The surface covered by this antibody Fv lay on an Arm DNA-binding domain-containing protein from Bacteroidales. It consisted of several strands, their neighboring loops and the start of a helix, and it offered a mixture of exposed backbone, basic side chains and nonpolar patches.

The target sequence, which may be a single domain of the protein, was: MAKCFENKQSVKNGKTPIMGRITINGTQAGFSCKKEVSLALWDVKTNRAKGKSEEARTLNQELDNIKAQITRHYQYICDHNSFVTAKKVYNRYVGFSEECHTLMNL

The starting Fv was: VH: EVQLVESGGSVVQPGRALRLSCAASGITFKNYLMYWVRQAPGKGLEWLGVIDPKNGNAYYADSVKGRFTISRDNSKNTLYLQMNSLRIEDTAVYYCAKLADDDEIEDPALQVWGQGTTVTVSS VL: QSVLTQPRSVSGSPGQSVTISCTGTSSVIMEGFVVSWYQQHPGKAPKFMIYDDSKRPSGVPDRFSGSKSGNTASLIISGLQAEDEADYYCSSYDNNDARVFGGGTQLTVL

Structure prediction before any mutation:
Amino acid sequence: MAKCFENKQSVKNGKTPIMGRITINGTQAGFSCKKEVSLALWDVKTNRAKGKSEEARTLNQELDNIKAQITRHYQYICDHNSFVTAKKVYNRYVGFSEECHTLMNL
Amino acid sequence: EVQLVESGGSVVQPGRALRLSCAASGITFKNYLMYWVRQAPGKGLEWLGVIDPKNGNAYYADSVKGRFTISRDNSKNTLYLQMNSLRIEDTAVYYCAKLADDDEIEDPALQVWGQGTTVTVSS
Amino acid sequence: QSVLTQPRSVSGSPGQSVTISCTGTSSVIMEGFVVSWYQQHPGKAPKFMIYDDSKRPSGVPDRFSGSKSGNTASLIISGLQAEDEADYYCSSYDNNDARVFGGGTQLTVL
Repeated sequence: MAKCFENKQSVKNGKTPIMGRITINGTQAGFSCKKEVSLALWDVKTNRAKGKSEEARTLNQELDNIKAQITRHYQYICDHNSFVTAKKVYNRYVGFSEECHTLMNL
Repeated sequence: EVQLVESGGSVVQPGRALRLSCAASGITFKNYLMYWVRQAPGKGLEWLGVIDPKNGNAYYADSVKGRFTISRDNSKNTLYLQMNSLRIEDTAVYYCAKLADDDEIEDPALQVWGQGTTVTVSS
Repeated sequence: QSVLTQPRSVSGSPGQSVTISCTGTSSVIMEGFVVSWYQQHPGKAPKFMIYDDSKRPSGVPDRFSGSKSGNTASLIISGLQAEDEADYYCSSYDNNDARVFGGGTQLTVL
């Protein structure tokens, strides 16, 4: 399913991008969560921000929202009785997010 | 224990068809994703496709898409590979593999492999 | 042909350590995906050795370990034994939902 993790290879100013990974039916798709986090705040064992600060809670809530959206798109595609791949779910997630942004800009 | 046994490999001419079988035992077959993988003589491993356990839908490598069909019969614990329009380059050992179904495994890797069955396409 | 590049061969003496590398053709493949490793003795089917970059299935000796850094995954075999002489394949995914394998590495023990 969906997992978020830090990208240690792209650390800049003590911060690193957060990546996403979708695993479905023996397929995977990787993507940017378009978030970053300081390495000091990040717990690599849990793949979440540490502690009870507002920054940590807000980031973890944003990551949870991404995972929930991925799950909803997965479920939608399953209802069409086709082989569900990670890329299909990701493409729908990106397309839905772009569609929502367009409506919000009106 | 879990065993996968492939069969149906033979020598065939180009343009012909062949159906391979993979008999599973020691597992609840209907619960697992299954792969077909082949290995040409002296070459590496090539993934051919995956079939889901619930709907029987499959996803294929570009190299065989349109020519090969993966299917399964859960009542017989058997996976199939229908190969049409065979080419000389389809000569290989064909393996079936069971993917893991474990919540602690992020990538359901090729956990159990069969012994392989040999397909030779020659004139 | 493979998007995962492995050295053609490596060698080591009994008791030594060797590292087999697996390098993606782009960092997105390696960073966005996990890697698994398979051992194949001549005439035999591949055997599941490492999953999720670094984890060992039950029954695999702890002298086999895996890691990933940047665009390169590594299989490390310590305390080499004669039975480790085999072909080794890494596996991951490409950007089109296909499972891919490296070209394979032939390990020779002395």

Binder residues are marked HC for the heavy chain or LC for the light chain, and unmarked residues belong to the target. Numbering is sequential along each chain and follows no antibody scheme. All structures and outcomes were in silico predictions, with binding judged from a modelled interface and never measured. Each mutant was built on the current lead, initially the starting Fv, and compared with it.

HC A58P changed a CDR-H2 alanine that only grazed the target's Phe83. Predicted binding was essentially unchanged, and the substitution was not kept. Proline made the same glancing contact, which probably explains the tie. A new hydrogen bond elsewhere, from LC Ser69 to Gln9, brought no evident benefit.

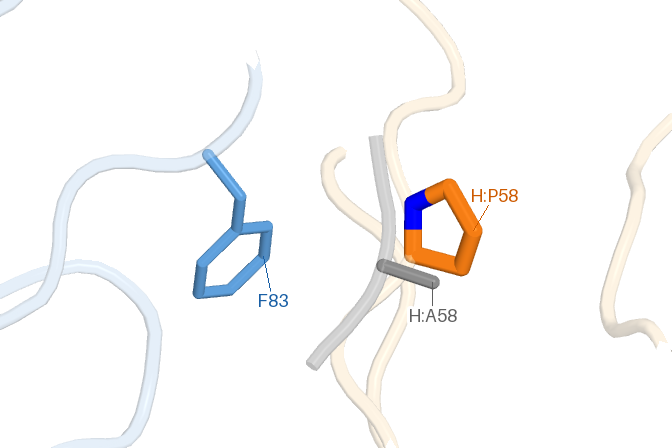
HC A58P is shown beside Phe83, with the old side chain in gray, the new one in orange and the target in blue. Here and below, any dashes link polar atoms that lie close in one sampled model; the discussion ignores those that don't recur across predictions.

LC N96F replaced a CDR-L3 asparagine that hydrogen-bonded to the target's Lys87. The mutant underperformed in silico and was dropped. It could not be placed reliably on the target, so its contacts were unknown, although a bulky aromatic ring may have suited this polar spot poorly.

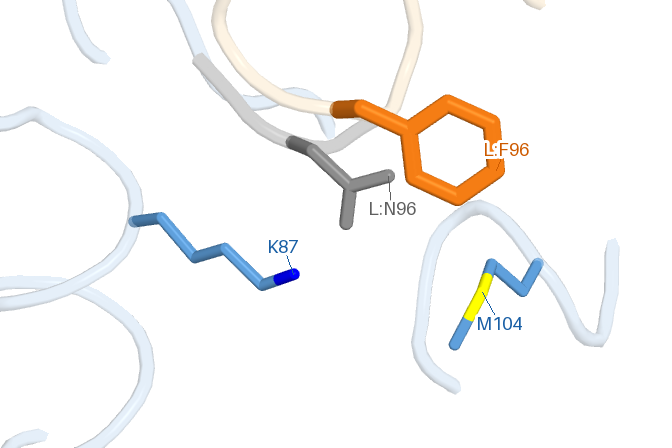
LC N96F is shown with target residues Lys87 and Met104.

LC Y93R altered a CDR-L3 tyrosine that lay against Gly26, Thr27 and Gln28 and hydrogen-bonded to the Gly26 backbone. This was predicted to diminish binding greatly. No dependable pose emerged, but a long, positively charged side chain may have been unwelcome on an already basic surface.

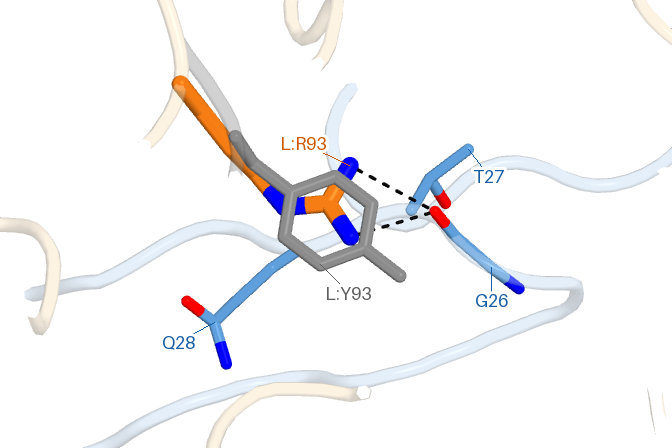
LC Y93R is shown with target residues Gly26, Thr27 and Gln28.

HC Y35R exchanged the CDR-H1 tyrosine that also hydrogen-bonded to the Gly26 backbone. It came out behind in the prediction. The binding geometry was again uncertain, though arginine plausibly failed to reproduce a bond that the rigid ring had held in position.

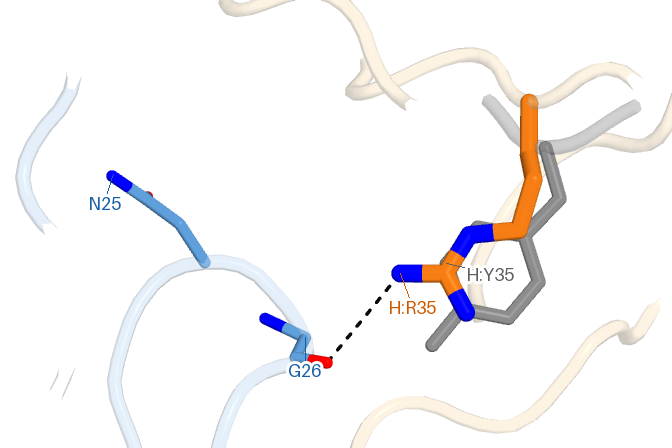
HC Y35R is shown with target residues Asn25 and Gly26.

HC L99M swapped a CDR-H3 leucine in marginal contact with Gly26. The substitution was predicted to weaken binding, so the starting Fv remained the current lead. Without a trustworthy pose, the contacts offered no explanation.

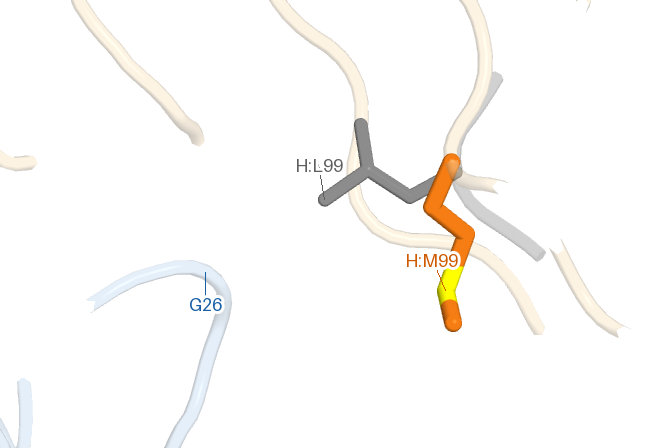
HC L99M is shown near the target's Gly26.

HC P108V replaced a CDR-H3 proline that skimmed Thr23 and Gly26. This mutant outperformed in silico and became the current lead. Valine settled against Gly26, while LC Tyr93 gave up its packing there. Glycine leaves the target's backbone exposed, and a compact, branched side chain may have covered it better than proline did.

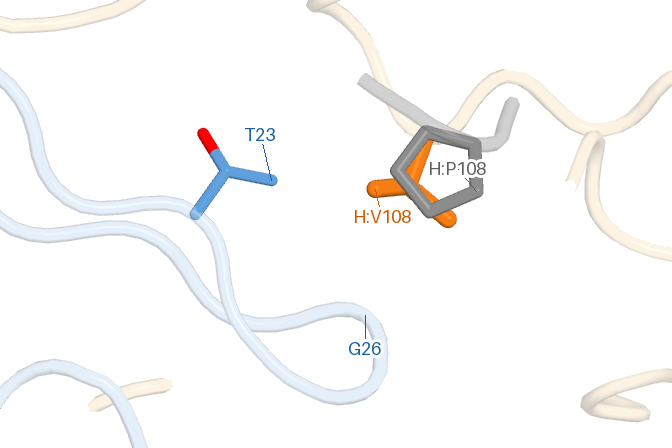
HC P108V is shown with target residues Thr23 and Gly26.

LC A98P changed a CDR-L3 alanine with no consistent target contact. It came out behind in the prediction and was discarded. Proline rested on Thr27, and HC Glu106 gained a backbone hydrogen bond to Gln28. However, LC Asp97 lost both its packing on Thr27 and its hydrogen bond to Thr85, and LC Val34 lost its packing on Arg21. Stiffening the loop probably cost more at the neighboring residue than the new contact returned.

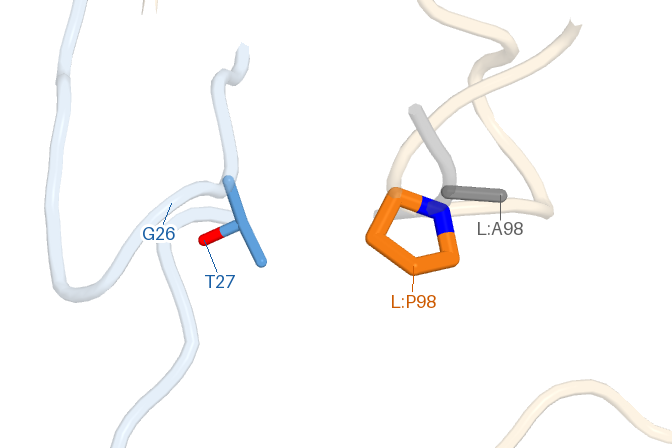
LC A98P is shown with target residues Gly26 and Thr27.

HC L33N/LC Y93N replaced a CDR-H1 leucine resting on Asn25 and the CDR-L3 tyrosine, which now lay against Thr27 and Gln28. The pair was predicted to boost binding and joined HC P108V in the current lead. HC Asn33 stayed against Asn25, while LC Asn93 both contacted and hydrogen-bonded to Gln28. Backbone hydrogen bonds appeared from HC Glu106 to Gln28 and from LC Gly70 to Gln9, whereas LC Val34 lost its packing on Arg21 and its backbone bond to Gln28. Small amides may have complemented the target's own amides, but neither substitution could be credited alone.

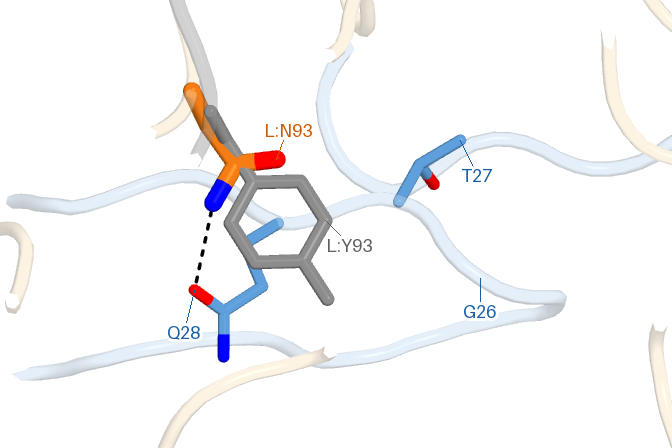
LC Y93N is shown with target residues Gly26, Thr27 and Gln28.

LC N96E changed an asparagine that by now had no persistent contact with the target. The mutant finished level in the prediction and was not adopted. Glutamate only brushed Lys87, suggesting that an opposite charge nearby was worth little without a stable salt bridge.

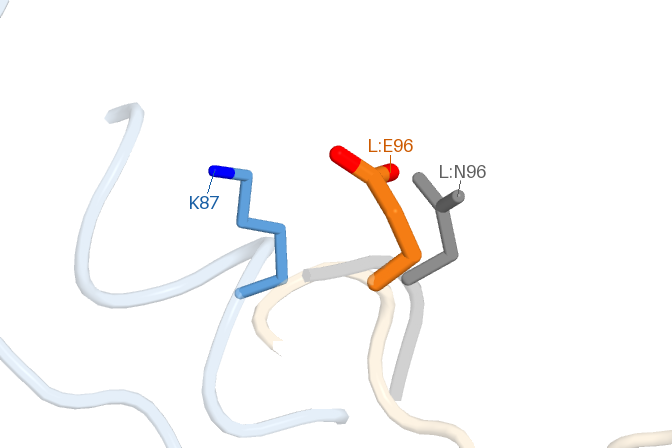
LC N96E is shown near the target's Lys87.

HC N33S shortened the recently introduced asparagine that sat against Asn25. It underperformed in silico by a wide margin. Serine scarcely reached Asn25, which both leucine and asparagine had packed against, so this position appeared to need enough length to span the gap.

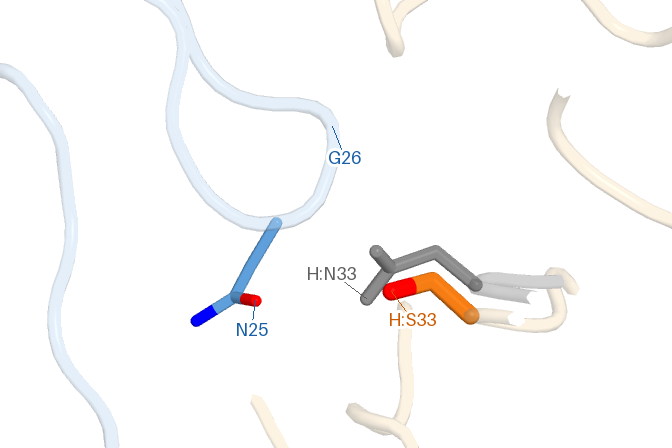
HC N33S is shown with target residues Asn25 and Gly26.

LC N95S/A98P altered a CDR-L3 asparagine whose backbone hydrogen-bonded to Lys87, together with the alanine that lacked a steady contact. The combination was predicted to weaken binding sharply. LC Ser95 made only faint contacts with Thr27, Gln28, Thr85 and Lys87, while LC Pro98 pressed on Gly26 and Thr27. HC Asp52 gained packing and a hydrogen bond with Asn25, and HC Asn55 bonded to the Ser82 backbone. Against this, LC Asn93 lost its bond to Gln28, LC Asp97 its packing on Thr27, and HC Tyr59 its packing on Thr85. The interface seemed to have shifted unfavorably, though each substitution's share was unclear.

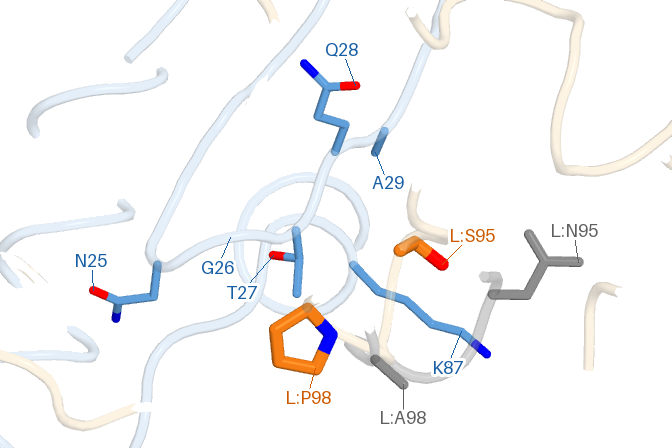
LC N95S/A98P is shown with the target's Asn25 to Ala29 and Lys87, with the previous binder superimposed on the new pose.

LC E31R reversed the charge of a CDR-L1 glutamate that lightly touched Phe5, Asn7 and Met19. Predicted binding hardly moved, and the current lead stood. Arginine made similarly slight contacts with Met19, Gly30 and Phe31, so the position was probably too loosely engaged for charge to matter.

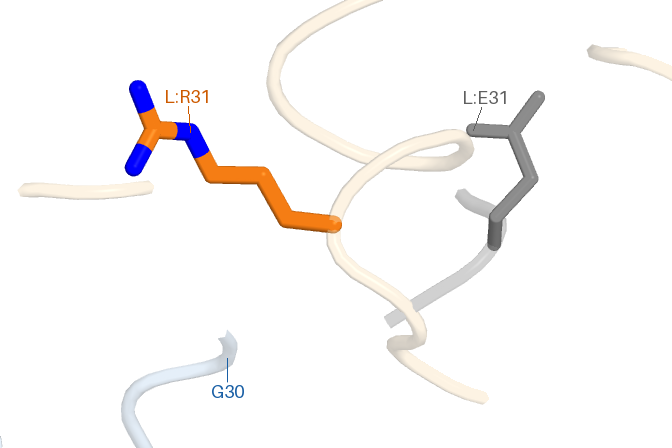
LC E31R is shown near the target's Gly30, with the previous binder superimposed on the new pose.

LC V34Y/N95S replaced a CDR-L1 valine at the fringe of Arg21 and the asparagine whose backbone bonded to Lys87. This mutant came out far behind in the prediction. Tyrosine packed against Arg21 and hydrogen-bonded to it, but serine kept only a trace of contact with Lys87. Both mutants containing LC N95S had fared very poorly, which cast suspicion on the serine, although it was never tested alone.

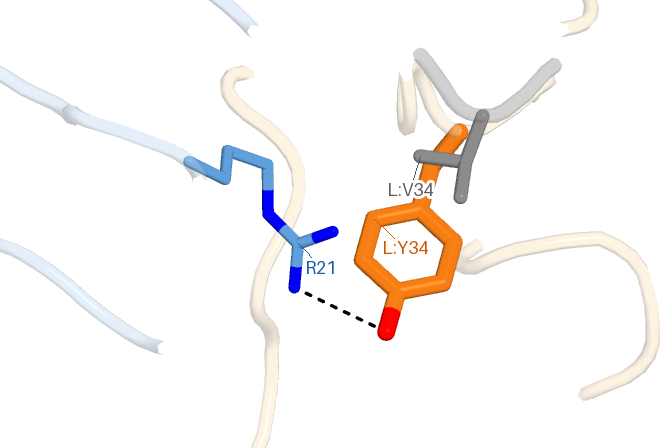
LC V34Y is shown beside the target's Arg21.

HC Y59P removed a CDR-H2 ring that lay across Phe83 and Thr85. It was predicted to diminish binding and was set aside. Proline merely grazed Thr85, and HC Val50 and HC Asn57 also lost their packing on Phe83. Losing the ring, perhaps along with backbone distortion, likely loosened the cluster around that phenylalanine.

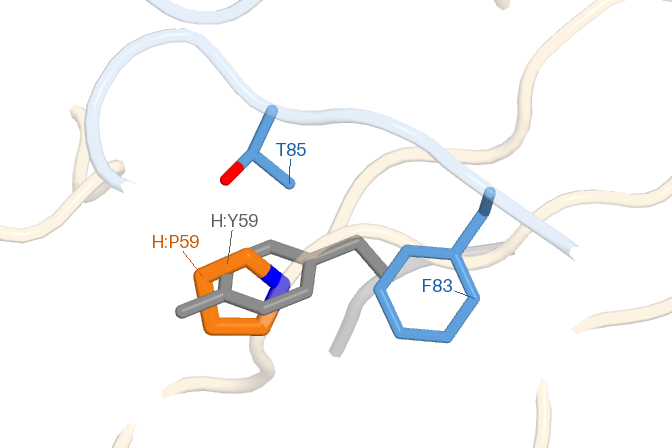
HC Y59P is shown with target residues Phe83 and Thr85.

LC G32I added a side chain to a CDR-L1 glycine whose backbone hydrogen-bonded to Arg21. The substitution was predicted to strengthen binding and was kept. Isoleucine preserved that bond while nestling against Met19 and Gly30, and LC Phe33 gained packing on Arg21. It probably helped by covering a nonpolar patch without sacrificing the existing polar contact.

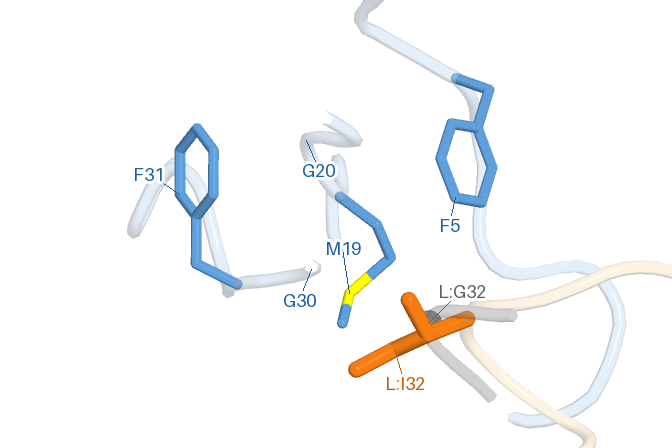
LC G32I is shown with target residues Phe5, Met19, Gly20, Gly30 and Phe31.

The best design overall carried HC L33N/P108V and LC G32I/Y93N. It far outperformed the starting Fv in silico, although its interface was predicted with only moderate confidence.

Its sequence was: VH: EVQLVESGGSVVQPGRALRLSCAASGITFKNYNMYWVRQAPGKGLEWLGVIDPKNGNAYYADSVKGRFTISRDNSKNTLYLQMNSLRIEDTAVYYCAKLADDDEIEDVALQVWGQGTTVTVSS VL: QSVLTQPRSVSGSPGQSVTISCTGTSSVIMEIFVVSWYQQHPGKAPKFMIYDDSKRPSGVPDRFSGSKSGNTASLIISGLQAEDEADYYCSSNDNNDARVFGGGTQLTVL

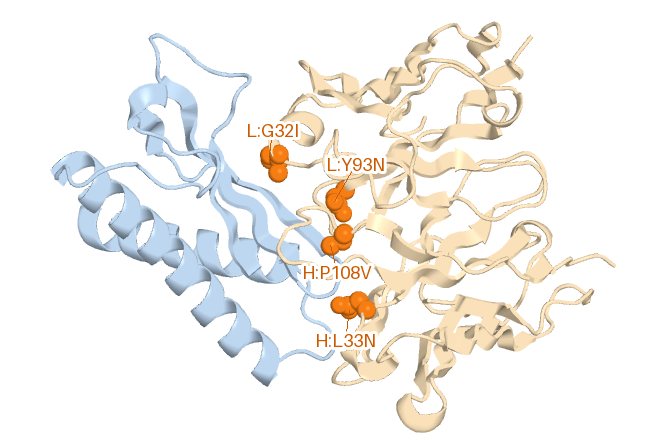
The whole final complex is shown with the target in pale blue, the binder in pale orange and the substituted side chains as orange spheres.

Taken together, the predictions favored a close fit along the target's Asn25 to Gln28. Asparagine at HC 33 reached Asn25, tyrosine at HC 35 bonded to the Gly26 backbone, a compact hydrophobic residue at HC 108 covered Gly26 and Gln28, and a small amide at LC 93 bonded to Gln28. Around this stretch, they favored an aromatic ring at HC 59 over Phe83 and Thr85, and a branched nonpolar side chain at LC 32 against Met19 and Gly30. The best model also retained salt bridges from HC Glu106 to Lys3 and Arg21, and hydrogen bonds from LC Asn95 and LC Asp97 to the Thr85 to Lys87 segment, although neither acidic residue was varied.

The predictions disfavored arginine at HC 35 or LC 93, proline at HC 59 or LC 98, phenylalanine at LC 96, methionine at HC 99, and serine at HC 33 and probably LC 95. Charge changes at the loosely engaged LC 31 and LC 96 offered no predicted gain, and a new contact was worth judging only alongside those it displaced.